The starting design was an 85-residue helical minibinder against a GIY-YIG domain-containing protein. Its first and third helices formed most of the interface, with a smaller contribution from the second. All structures and binding outcomes here were computed, and none came from an experiment.

Target sequence: MKQAYIYILFNKPNGTLYVGVTSNLIKRIYEHKNKVADGFTKKYGVDKLGYYEIFDDIENAILRDKQLKGGSRAKKLELIINSNPNWRDLYEDLV

Starting binder: SQEELREDLDIWVDGIKRLFGPVKKEFGPGKEEAKIVDRLAIEYFKSAVRYFIERGQPELLEELKEKVRKHLGEKVLEEVLKDFQ

Modelled complex:
Amino acid sequence: MKQAYIYILFNKPNGTLYVGVTSNLIKRIYEHKNKVADGFTKKYGVDKLGYYEIFDDIENAILRDKQLKGGSRAKKLELIINSNPNWRDLYEDLV
Amino acid sequence: SQEELREDLDIWVDGIKRLFGPVKKEFGPGKEEAKIVDRLAIEYFKSAVRYFIERGQPELLEELKEKVRKHLGEKVLEEVLKDFQ
């Protein structure tokens, strides 16, 4: 069974946020941290993991990603602060 | 703010490109799985279009269309825009 993830990256507390979806959270965050792909996170230096959710299928993960992108910045901040109030880079817990 | 809306544009474009590329490859190697991801990617793109329409951002909407046209071609864009005619 292939899991899917949505995640929120940040560059600093209350800073720039990025929402993404992937099948491999550890690998994807590593790519962001090493600036492997051109794009938003490379441009804005956004490479710390603030929040993530796990799904059993890609459809629900994509729907959640869409919901978060279509929602407010305040909602994304709320998700981070409720579970990660100290703005730790959660990547450190995965590796 | 306009800066946040600019960031939103870049984030939506990145998501669209990933759904039509690497995410589809990761989850849709078979023909049926690819169709599911394609359907979701089209709806996702429609959500991006709606996002900028609802916020009265015609210039950012045109940038969205152009960036996607450049990377994914006219057929994908035409399919998405059917809902907005």

Helix 1 lay across the target's Tyr18 and Phe40, helix 2 reached its Ser23 and Ile58, and helix 3 followed the target helix running from Glu59 to Gly70. Each mutant was compared with its parent, the best design up to that point.

## Mutant 1: positions 4 and 23

Glu4 to Arg was paired with Val23 to Leu. The glutamate had only grazed target Arg73, and the valine had scarcely reached target Val21 and Ile58. The pair was predicted to strengthen binding and was carried forward. Leu23 rested against Val21, plausibly thanks to its longer reach, while Arg4 lay against Arg73 despite their like charges.

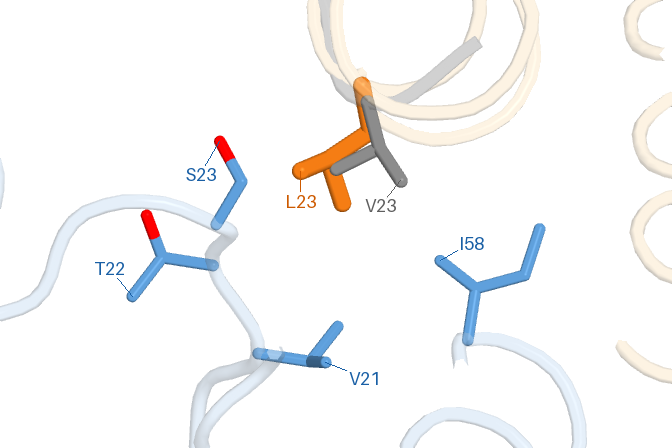
Val23 to Leu, with the old side chain gray, the new one orange, and target Val21, Thr22, Ser23 and Ile58 blue. These views use one predicted model apiece and draw its polar contacts as dashes; the text goes by what most predictions agree on, which may be fewer bonds.

## Mutant 2: positions 18 and 44

Next came Arg18 to Asp and Tyr44 to Glu. Arg18 had hydrogen-bonded to the backbone of target Val21 beside target Arg28, and binder Tyr44 to target Asp65 and Lys69. Predicted binding weakened. Asp18 formed a salt bridge with Arg28, and Glu44 another with Lys69, but these apparently could not offset the lost hydrogen bonds, reduced packing and a negative charge near Asp65.

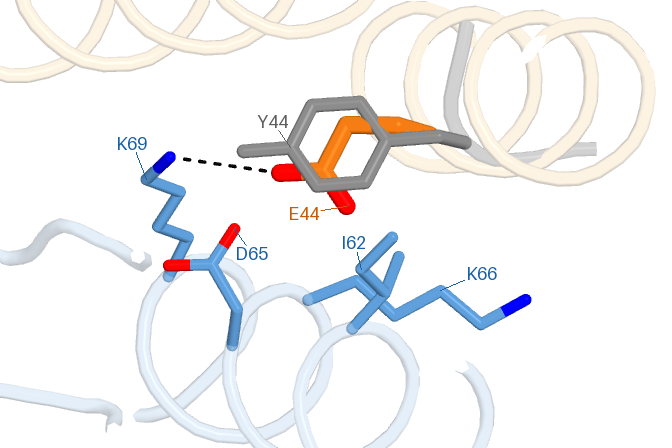
Tyr44 to Glu beside target Asp65, Lys66 and Lys69.

## Mutant 3: positions 26 and 55

Glu26 to Lys and Arg55 to Gln replaced residues hydrogen-bonded to target Ser23 and the target Gly70 backbone, respectively. Together they were predicted to weaken binding greatly. The binder could not be placed reliably, so neither substitution's contacts could be read.

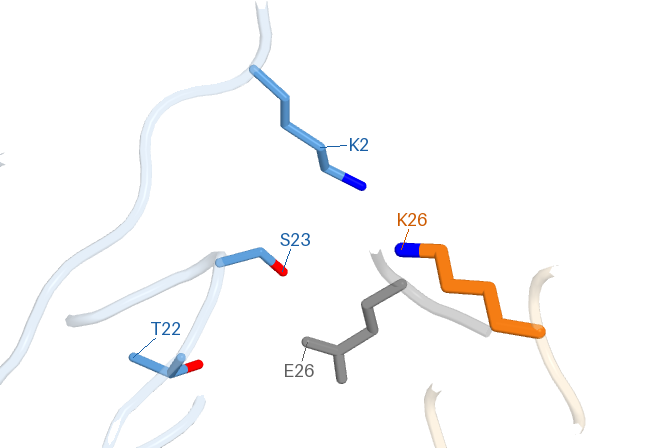
Glu26 to Lys, overlaid on the parent's pose, near target Lys2, Thr22 and Ser23.

## Mutant 4: positions 12 and 23

This mutant combined Trp12 to Gln with Leu23 to His. Trp12 had leaned on target Lys66 and Lys69, and Leu23 on target Val21. Modelled binding fell sharply, with no trustworthy pose. Both substitutions made hydrophobic contacts more polar, so either could have been responsible.

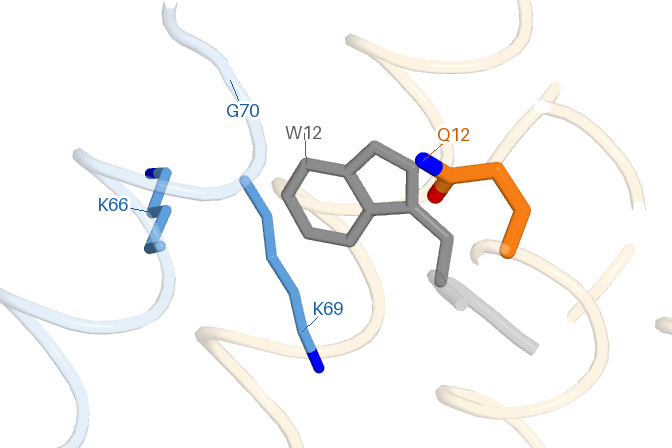
Trp12 to Gln near target Lys66, Lys69 and Gly70.

## Mutant 5: position 4

Arg4 to Asp reversed the charge lying against target Arg73. Predicted binding was essentially unchanged, and the parent stayed. Asp4 made no lasting contact, suggesting that this position mattered little and that Leu23 had supplied the first gain.

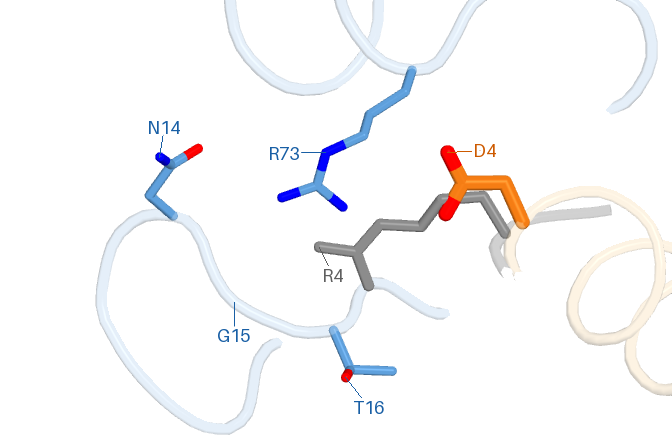
Arg4 to Asp near target Asn14, Thr16 and Arg73.

## Mutant 6: positions 4 and 44

Arg4 to Gln, next to target Arg73, came with Tyr44 to Trp, where the tyrosine had nestled among target Asp65, Lys66 and Lys69. A large loss of binding was predicted, and the pose was uncertain. Given the tolerance of position 4, tryptophan was the likelier cause, being bulkier and lacking tyrosine's hydroxyl.

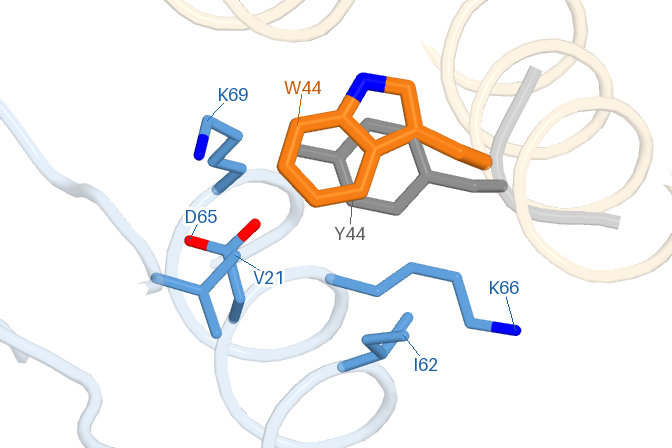
Tyr44 to Trp, overlaid on the parent's pose, among target Ile62, Asp65, Lys66 and Lys69.

## Mutant 7: position 10

Asp10 to Arg altered a helix 1 residue that had touched target Phe40, salt-bridged to target Lys43 and hydrogen-bonded to the target's own Tyr44. This alone was predicted to weaken binding severely. No dependable complex emerged, but a long cation facing Lys43 probably turned attraction into repulsion.

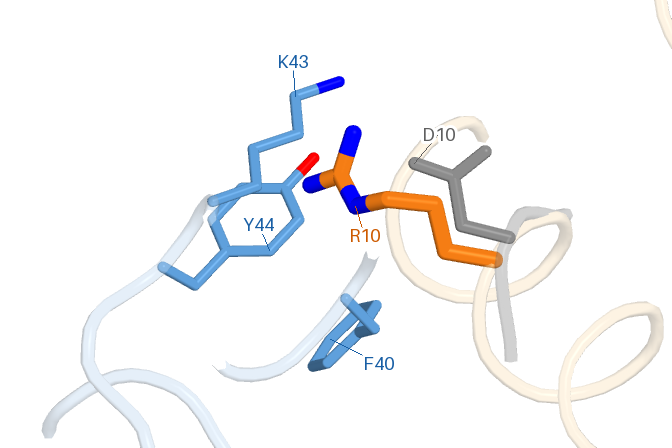
Asp10 to Arg, overlaid on the parent's pose, facing target Phe40, Lys43 and Tyr44.

## Mutant 8: positions 4 and 23

Arg4 to Asn and Leu23 to Asn changed the residues resting on target Arg73 and Val21. Computed binding was weaker. Asn4 had no stable partner, while Asn23 hydrogen-bonded to the Val21 backbone. That bond was probably poor compensation for leucine's packing, since an amide must shed water to make it.

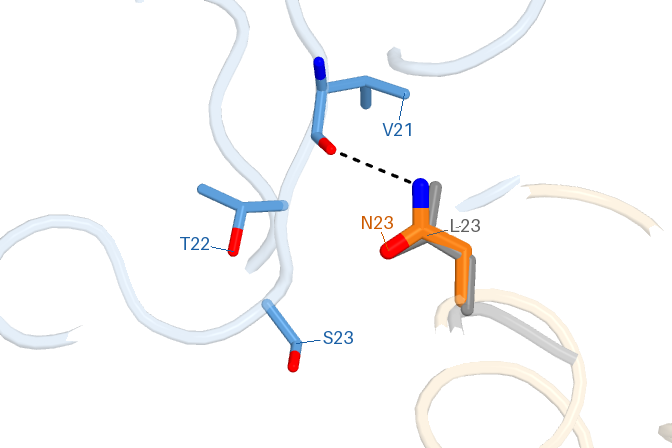
Leu23 to Asn beside target Val21, Thr22 and Ser23.

## Mutant 9: positions 7 and 43

The substitutions were Glu7 to Tyr and Glu43 to Met. Glu7 had lain against target Phe40 and Tyr44, whereas Glu43 had just brushed target Lys66. The prediction was much weaker binding, without a clear placement. The ring may have crowded the target's aromatics, though losing two negative charges could also have mattered.

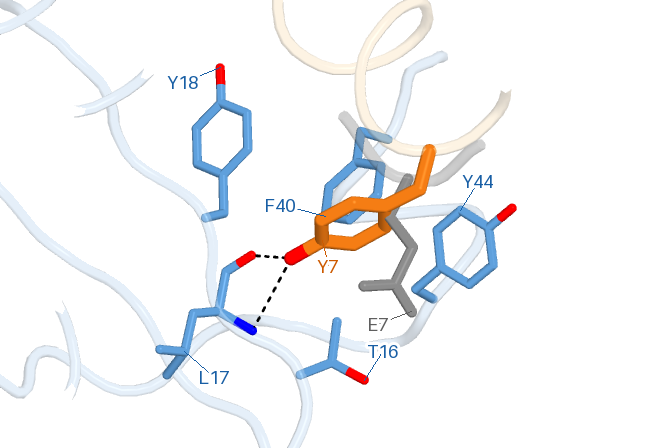
Glu7 to Tyr near target Thr16, Tyr18, Phe40 and Tyr44.

## Mutant 10: positions 4 and 7

Arg4 to Glu, beside target Arg73, accompanied Glu7 to Gln, against target Phe40 and Tyr44. Binding was predicted to stay about level, and neither was kept. Glu4 held no steady contact, while Gln7 preserved the packing, which suggested that position 7 did not need its charge in this parent.

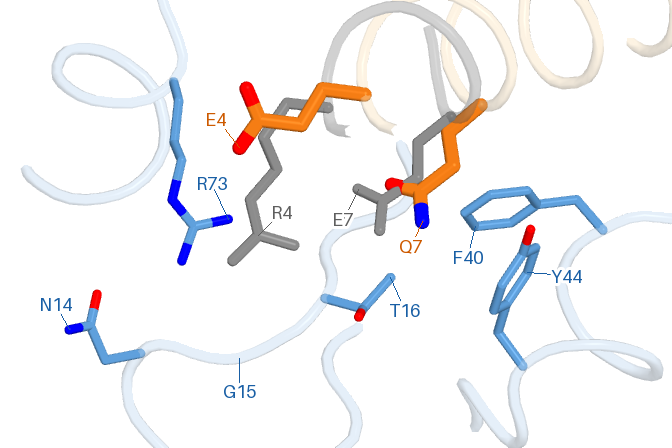
Glu7 to Gln and Arg4 to Glu with target Thr16, Phe40, Tyr44 and Arg73.

## Mutant 11: position 55

Arg55 to His shortened the helix 3 side chain that had hydrogen-bonded to the target Gly70 backbone. It was predicted to weaken binding substantially. His55 lost touch with the target, and contacts also shifted at binder Arg18 and Phe27. Arginine's reach seemed important, and its loss might explain mutant 3 too.

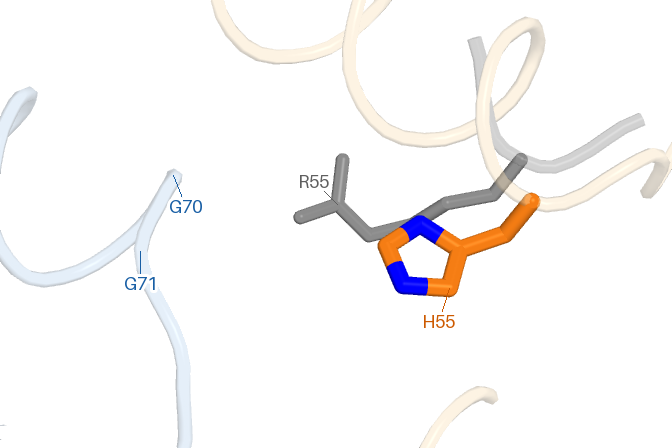
Arg55 to His near target Gly70 and Gly71.

## Mutant 12: positions 11 and 43

Ile11 to Ser was combined with Glu43 to Asp. Ile11 had contacted target Tyr18, Phe40 and Lys69, while Glu43 had hardly met target Lys66. Predicted binding strengthened, making this the new parent. Asp43 formed a salt bridge with Lys66, Ser11 kept only Phe40, and binder Glu7 gained a hydrogen bond to target Thr16. The shorter acid may have been better positioned, or serine may have let helix 1 settle; the two effects were not separated.

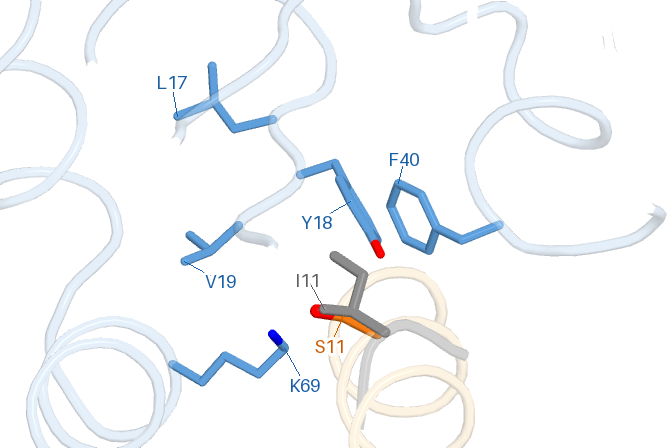
Ile11 to Ser among target Tyr18, Phe40 and Lys69.

## Mutant 13: positions 6 and 39

Arg6 to Val and Arg39 to Ala replaced one arginine skimming target Tyr44 and another salt-bridged to target Glu59. Expected binding dropped steeply. Val6 remained peripheral, Ala39 had no stable contact, and binder Arg18 and Leu23 lost interactions with target Val21. The missing salt bridge was a plausible cause, although Ala39 was not tried alone.

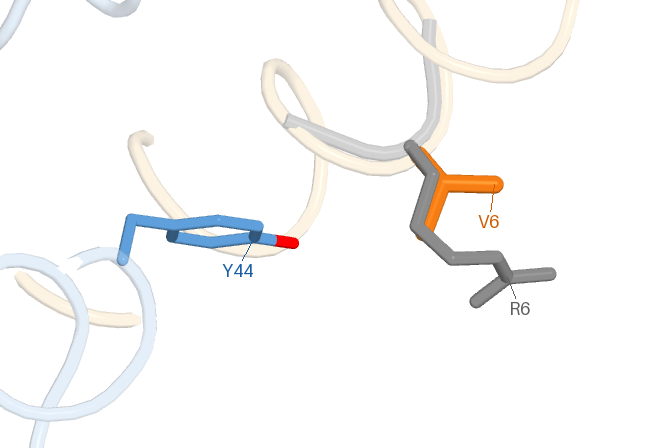
Arg6 to Val near target Tyr44.

## Mutant 14: positions 4 and 12

Arg4 to Leu, at target Arg73, was joined by Trp12 to Asp, where the indole had covered target Lys66, Lys69 and Gly70. These were predicted to weaken binding drastically and left the pose unresolved. Read with mutant 4, this suggested that the lysines' hydrocarbon stems favored a broad ring here, even over an opposite charge.

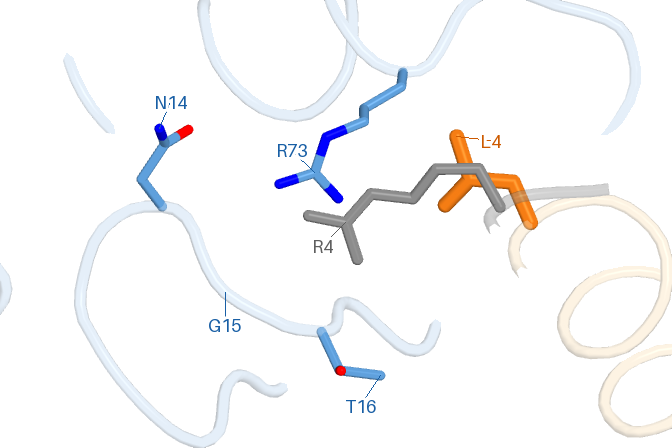
Arg4 to Leu near target Asn14, Thr16 and Arg73.

## Mutant 15: positions 10 and 43

Asp10 to Ala and Asp43 to Glu changed the salt-bridge partners of target Lys43 and Lys66. Binding came out weaker in the prediction. The binder shifted, with Ala10 against target Tyr18 and Phe40 and Glu43 only glancing off Lys66. New contacts, including a salt bridge from binder Asp8 to target Lys76, apparently did not make up for those lost.

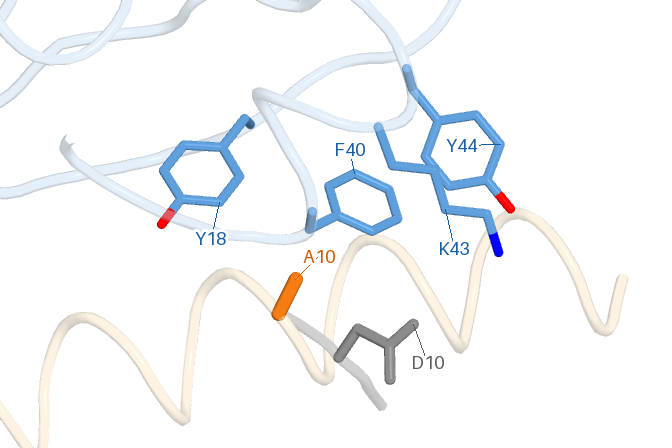
Asp10 to Ala beside target Tyr18, Phe40, Lys43 and Tyr44.

## Mutant 16: position 14

Asp14 to Ala trimmed a helix 1 residue that had touched target Tyr18 and Phe40 and hydrogen-bonded to the former. The substitution was predicted to strengthen binding and was kept. Ala14 simply sat against Tyr18, so the contacts did not explain the gain. Alanine favors helices and may have avoided the cost of partly burying a charge.

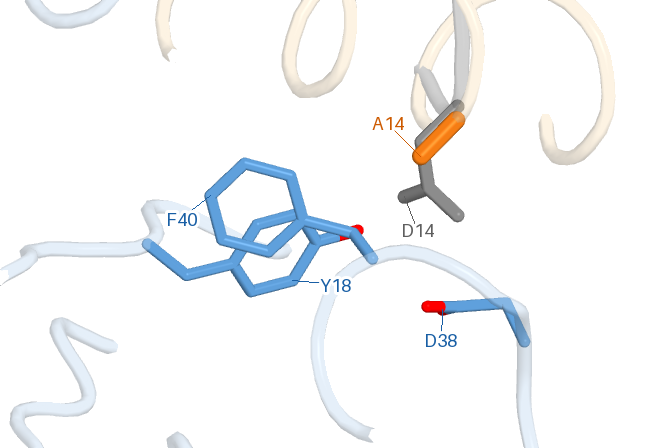
Asp14 to Ala near target Tyr18, Asp38 and Phe40.

## What the predictions favored

The best design was mutant 16, predicted to bind far more strongly than the start. It carried Glu4 to Arg, Ile11 to Ser, Asp14 to Ala, Val23 to Leu and Glu43 to Asp.

Final binder: SQERLREDLDSWVAGIKRLFGPLKKEFGPGKEEAKIVDRLAIDYFKSAVRYFIERGQPELLEELKEKVRKHLGEKVLEEVLKDFQ

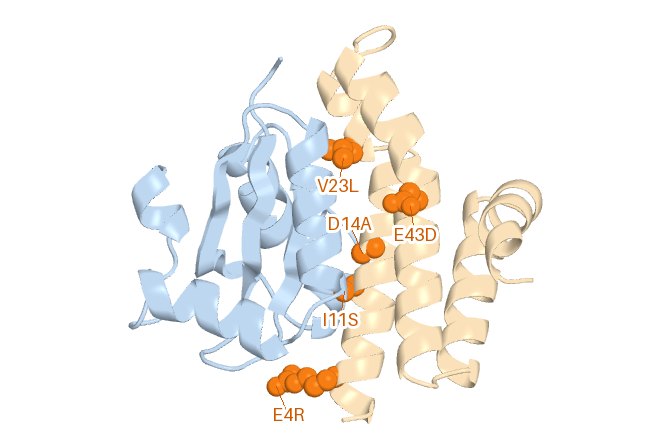
The final complex, with the target pale blue, the binder pale orange and side chains differing from the start as orange spheres.

Single substitutions gave the clearest preferences: Asp10 facing target Lys43, Arg55 reaching the target Gly70 backbone, and a small, neutral Ala14 against target Tyr18. Paired substitutions pointed less firmly to hydrophobic Leu23 on target Val21, aromatic Trp12 and Tyr44 along target Lys66 and Lys69, and salt bridges from Arg39 to target Glu59 and from Asp43 to target Lys66, the latter alongside a small Ser11. Position 4 appeared permissive, and position 7 accepted glutamine.

The predictions argued against a positive charge at position 10, shorter side chains at 39 or 55, polar replacements at 12 or 23, and extra bulk at 7 or 44. They also cautioned against trusting a new salt bridge or hydrogen bond without checking which contacts it displaced.